Target, a DUF5666 domain-containing protein from Microvirgula: MLLIAALAGGLALPAQALPPPQAGQLLNVGADAVVAVRLDAVRRDGPSWTIWATVDEVFRAPLRRGDVIQISGFGGDRAPQVGARLVVALERRGAWWSLPSQDQAFPDSPALRAALRRG

Starting design, a 90-residue minibinder: MREKIERILAAVDRLDDEEAEEARRFLERLREENLEGIPPGPDTLEELNELIRIYILLVKRGEMSEEIVEAFDELMEAFGEAAEEARRAA

Computed backbone of the complex, before any changes:
């Protein structure tokens, strides 16, 4: 073990520890599910998109990693990209899920996941 | 309902991997069990989830067509209603 001062000399600094504000947005909207997903399929559904996705991680819900789910209500002119990884807050609609707002879906990131695990 | 299951099964039968074999066995059982409709039961939600897995399988393997999508839409709607009825009854 060399000098402790070498560690303080700026070798590693996990300085950006502030949680992303998106974690609060996802946790505080009262959603039925908060999950990280990977998009497996996408289909136009009138004015919106329906996606089918695999759950990668569960932060809130009676879902399990590996479950496949259908999510309606993705907006926008461009199709969501197959293979994309997202963190979403979802509303249960019977046997299905919906995305109530585009403000409840964000790109996946390690910082976002870490913040959601804490909450 | 049987006819929709048979359309999907025909598409799955063109595939030859292990995942497709599991899908085929599931669809054959489903065809046998659901002659008149989809009764709500304790396994209905899991059956719906298996249909979703098969939908994704066919998309990934390039075997989806307009007729197959229509069959899935009808089946998934029926299973979704039955799953919700089973959930409320529990």

The site lay mostly on strands of the target, with exposed W52, V68 and W96, charged D40, R43, D67 and R92, and a loop carrying G94 and A95. Binder helix 3 covered target W52 and V68, while helix 4 ran from target R43 past W96 to the loop. All structures and binding effects here were computed, not measured, and may be mistaken.

Each mutant was built on the reference, the best design up to that point. Mutations always name binder residues.

## Mutant 1

R53M/Y55R/K60L/D73V ranked far lower than the start, with no reliable binding pose. In the reference, binder R53 hydrogen-bonded to the target's G66 backbone, Y55 hydrogen-bonded to target R43, and K60 and D73 formed salt bridges with target D40 and R43. Changing so many polar partners was probably costly, though no single mutation could be blamed.

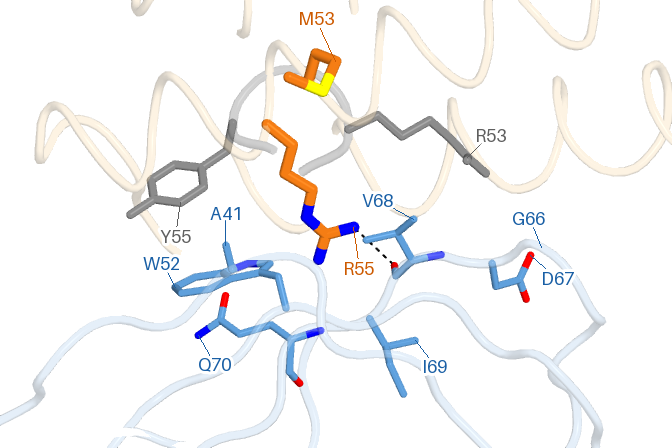
Y55R and R53M near target W52, G66 and V68, with old side chains in gray, new ones in orange and target residues in blue. These views use one predicted model apiece and draw its polar contacts as dashes; a bond that most other predictions lack is treated as absent in the text.

## Mutant 2

E84D left predicted affinity about the same. The shorter acid still rested against target G94, and binder I52 picked up a contact with target I69. The start remained the reference.

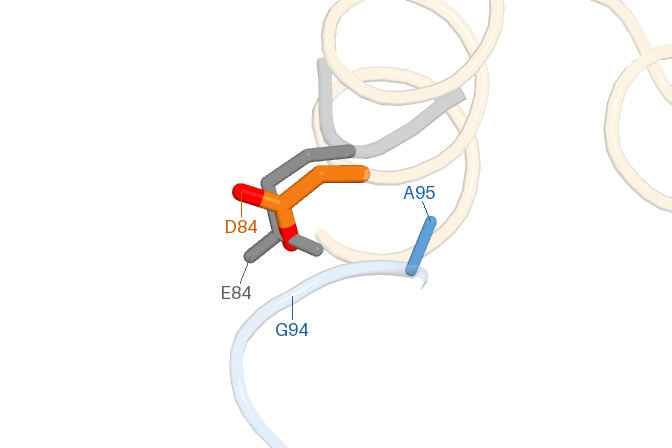
E84D beside target G94 and A95.

## Mutant 3

M76F was predicted to bind more tightly and became the reference. Both side chains lay against target W96, but a flat, rigid phenyl ring may suit the indole better than a flexible methionine does.

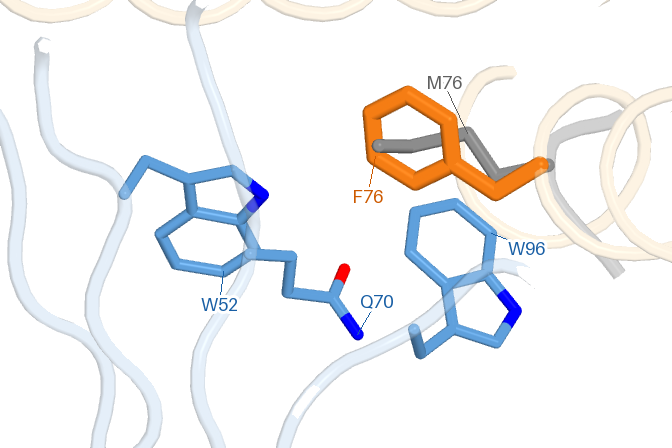
M76F with target W52, Q70 and W96.

## Mutant 4

With N49I, predicted affinity fell sharply and no dependable pose emerged. Binder N49 had only grazed target V68, so the contacts explained little. A branched, nonpolar side chain may fit poorly beside target D67 and the strand's backbone. N49 stayed.

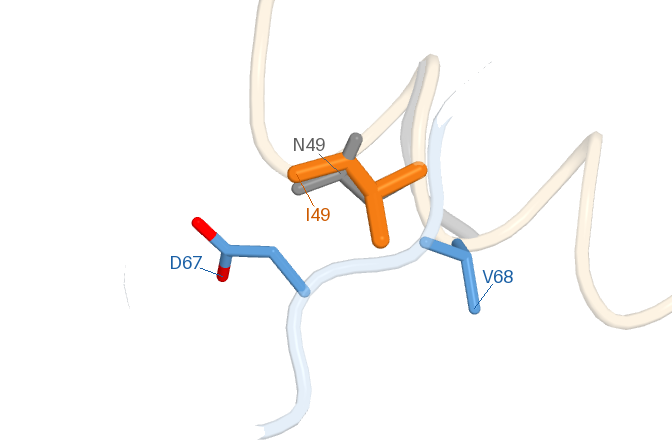
N49I laid onto the earlier design's pose, beside target D67 and V68.

## Mutant 5

The calculation strongly disfavored G80L, and the binder could not be placed with confidence. Binder G80 had brushed target A95 and W96. Helix 4 probably passed too close there to accommodate leucine, and glycine was retained.

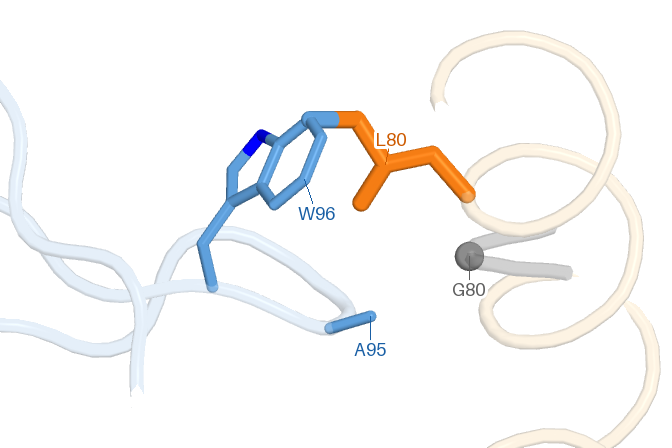
G80L next to target A95 and W96.

## Mutant 6

D73W ranked lower and was dropped. The aspartate's salt bridge to target R43 gave way to tryptophan packing against target A41 through R43 and T50 through W52, in a different pose. The wider contact apparently did not repay the lost charge pair and the rearrangement.

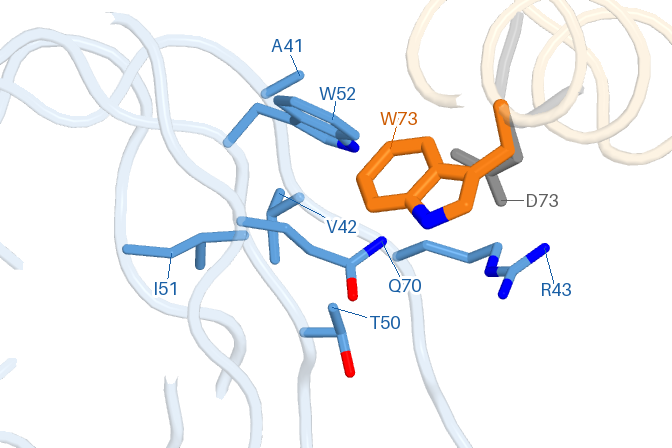
D73W with target A41 to R43 and T50 to W52, the old binder laid onto the new pose.

## Mutant 7

I52M strengthened the modelled interaction and was carried forward. Isoleucine had touched target W52, V68 and I69; methionine kept these and reached Q70. Binder N49 also gained a hydrogen bond to the target's V68 backbone, while binder V59 lost contact with target A41. The longer, unbranched chain plausibly settled more closely along the strand.

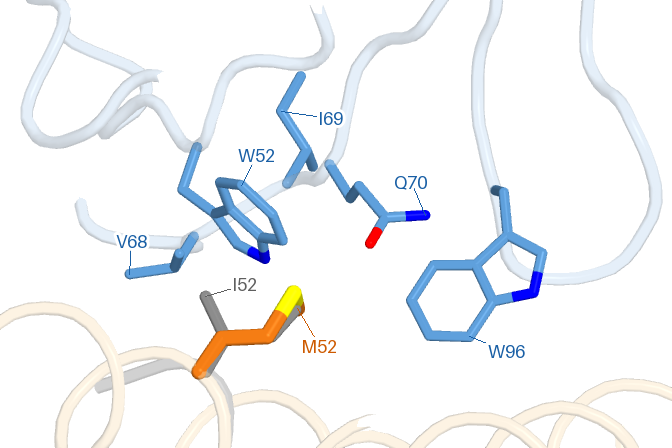
I52M among target W52, V68, I69 and Q70.

## Mutant 8

M52F/R53N/F76L/E84D was predicted to bind far more weakly, had no credible pose and was discarded. It stiffened binder position 52, shortened the residue bonded to target G66, and removed the ring that by now touched both target W52 and W96. E84D had been neutral alone, so suspicion fell on the other three.

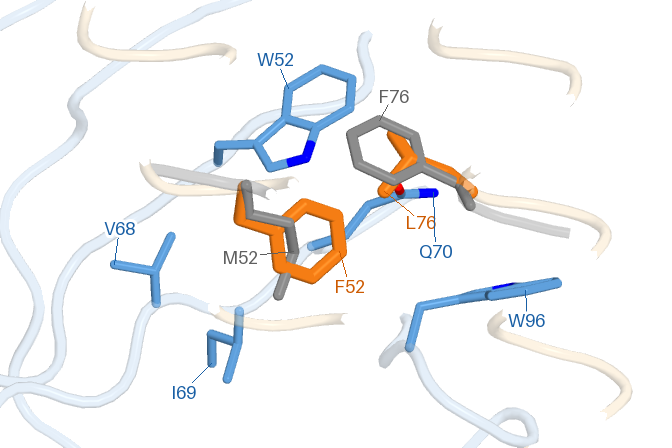
M52F and F76L near target W52, V68 and W96.

## Mutant 9

Predicted affinity dropped steeply for R53Q/D73K/F76Y/R87G, again without a trustworthy pose, and the reference stood. Lysine replaced the acid paired with target R43, inviting repulsion, while tyrosine added a hydroxyl near the target's tryptophans. Binder R53 was also replaced, and any relief from removing binder R87 beside like-charged target R92 could not be separated out.

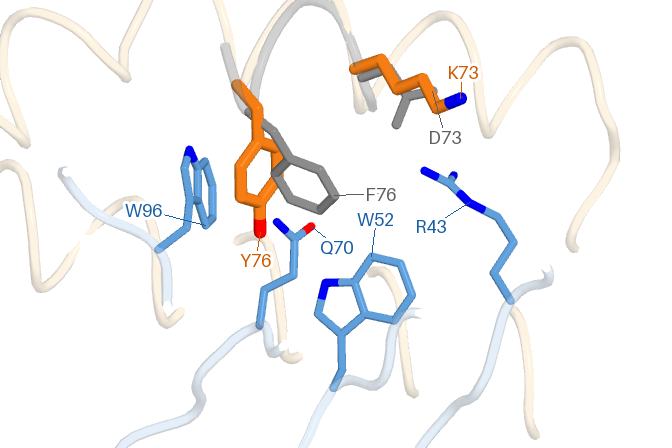
F76Y and D73K laid onto the earlier design's pose, near target R43, W52 and W96.

## Mutant 10

R53L/K60G/A83G/R87K ranked far lower, gave no convincing pose and was set aside. Leucine could not offer a side-chain hydrogen bond to target G66, and glycine could not maintain the salt bridge to target D40. The new glycines may also have loosened the helices. Every mutant replacing binder R53 had fared badly, but each carried other mutations.

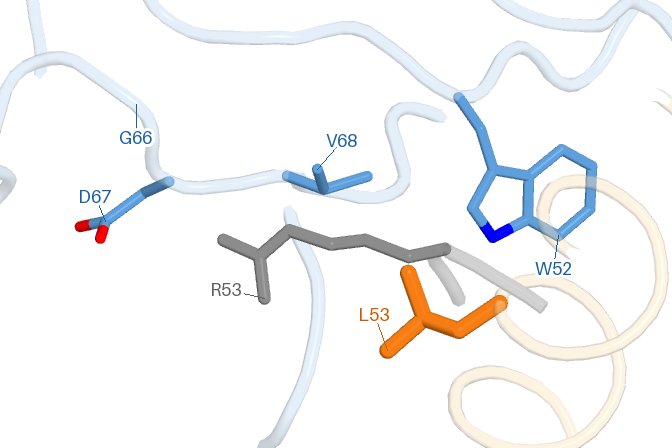
R53L near target G66, D67 and V68.

## Mutant 11

D43L/N49Q/V69E/F72A was heavily disfavored by the calculation, with the pose unresolved, and was not kept. Binder N49 had bonded to the target's V68 backbone, and binder V69 had leaned on target R43. Binder D43 and F72 had no persistent target contacts, though losing a large phenylalanine could have disturbed the binder's own packing.

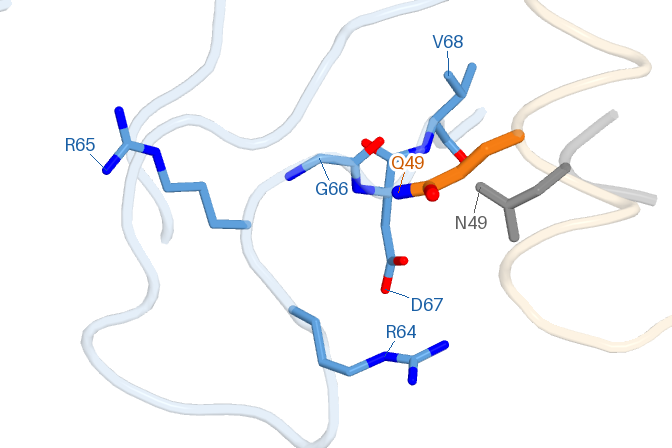
N49Q laid onto the earlier design's pose, along target R64 to V68.

## Mutant 12

E84W made the modelled interaction much weaker. Glutamate had rested on target G94, whereas tryptophan lay against target L63, I69, R92 and W97. New polar contacts appeared, including a salt bridge from binder E81 to target R92, but binder L48, K60 and V69 lost their contacts with target W96, D40 and R43, respectively. The bulky ring seemed to draw the binder off its established contacts, and the reference was unchanged.

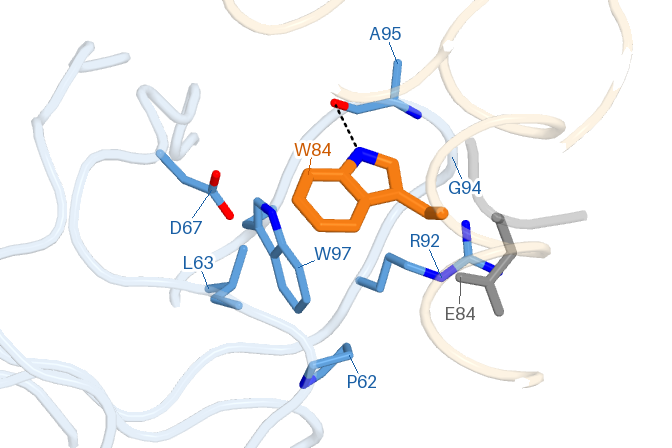
E84W with target L63, R92, G94 and W97, the old binder laid onto the new pose.

## Mutant 13

Predicted affinity rose with N49Q/E66P/V69E/E84D, which became the reference. Binder Q49 kept the hydrogen bond to the target's V68 backbone and added packing and a hydrogen bond with target D67. Binder E69 formed a salt bridge with target R43, D84 stayed on target G94, and P66 had no lasting target contact.

The credit could not be assigned to one mutation. Since N49Q and V69E had also appeared in mutant 11, that result more likely reflected D43L or F72A.

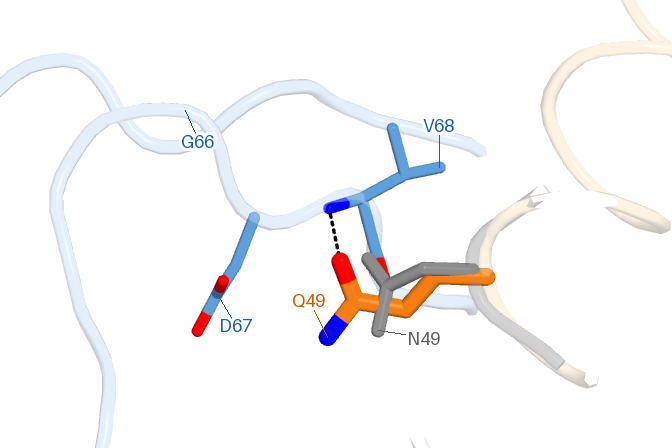
N49Q beside target G66, D67 and V68.

## Mutant 14

Q49Y was predicted to bind much more weakly, so glutamine stayed. Tyrosine still touched target D67 but lost the hydrogen bonds to it and to the V68 backbone. Elsewhere, binder D84 bonded to the target's A95 backbone, and binder K60 approached like-charged target R38. Together with N49I, this suggested that the position called for a slim amide.

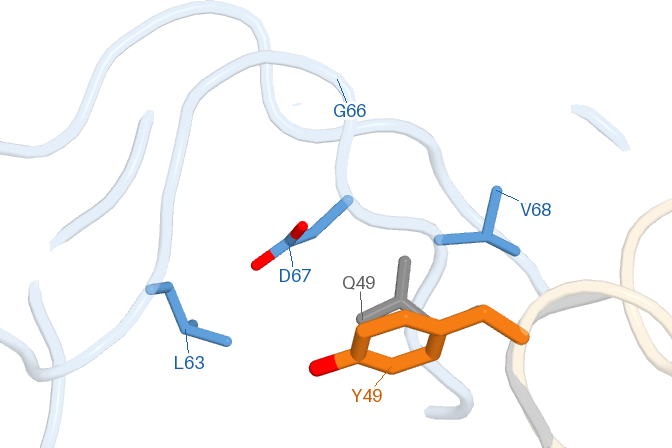
Q49Y near target L63, D67 and V68.

## Mutant 15

The reversion E69V ranked about level with the reference, which kept its glutamate. Valine lost the salt bridge and only skimmed target R43. That bridge therefore seemed to add little, perhaps because binder D73 already paired with the same arginine.

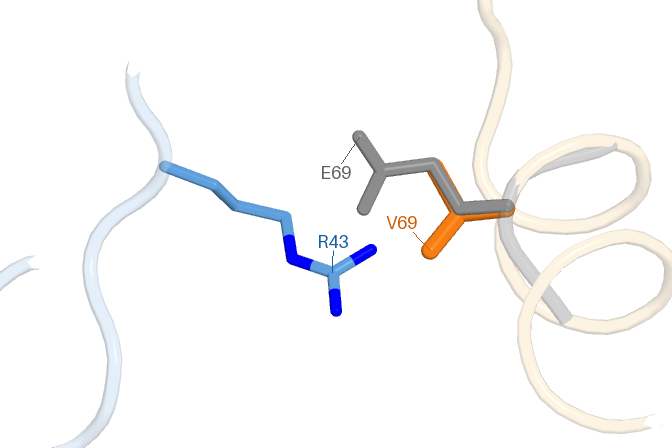
E69V beside target R43.

## Mutant 16

L35G made no appreciable difference to the modelled interaction and was not adopted. Neither residue made steady contact with the target from this binder loop.

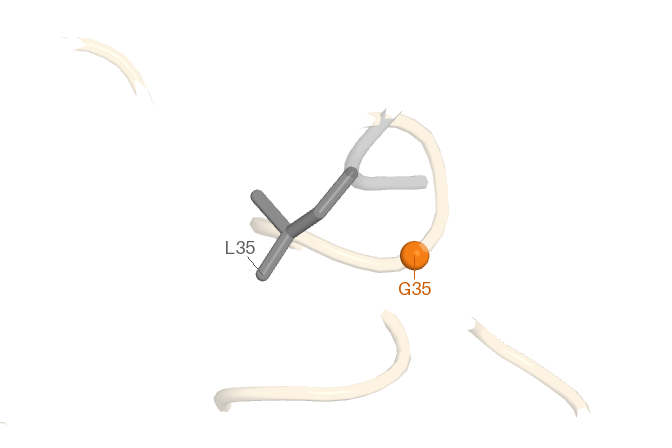
L35G, with no target residue close enough to be drawn.

## The design and the site

The best design overall was mutant 13, which carried N49Q/I52M/E66P/V69E/M76F/E84D relative to the start. It ranked far higher than the start, with a confidently predicted interface.

Its sequence: MREKIERILAAVDRLDDEEAEEARRFLERLREENLEGIPPGPDTLEELQELMRIYILLVKRGEMSPEIEEAFDELFEAFGEAADEARRAA

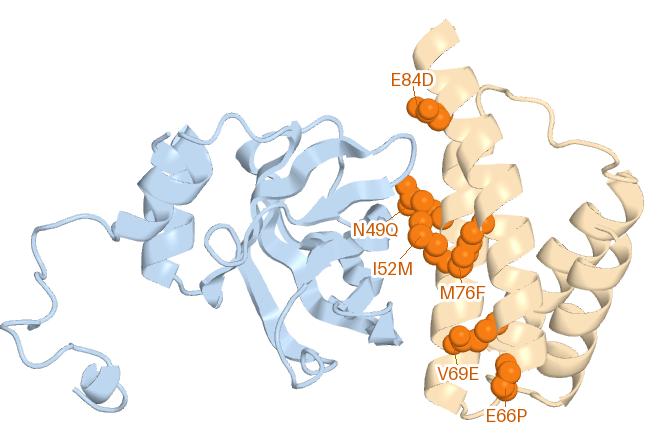
The whole final complex, with the target pale blue, the binder pale orange and side chains that differ from the start as orange spheres.

The predictions favored a nonpolar center on the binder: flexible methionine at 52 across target W52 and V68 to Q70, and phenylalanine at 76 against target W52 and W96, with L48, Y55 and I56 packed around them. At the rim they favored an amide at binder 49 for target D67 and the V68 backbone, and an acid at binder 73 for target R43. Binder R53, bonded to target G66, appeared worth keeping, although it was never changed alone.

Binder position 69 accepted valine or glutamate, and 84 accepted either acid. The changes to avoid, by these predictions, were isoleucine or tyrosine at 49, leucine in place of glycine at 80, and tryptophan at 73 or 84, where extra contact came at the expense of existing interactions.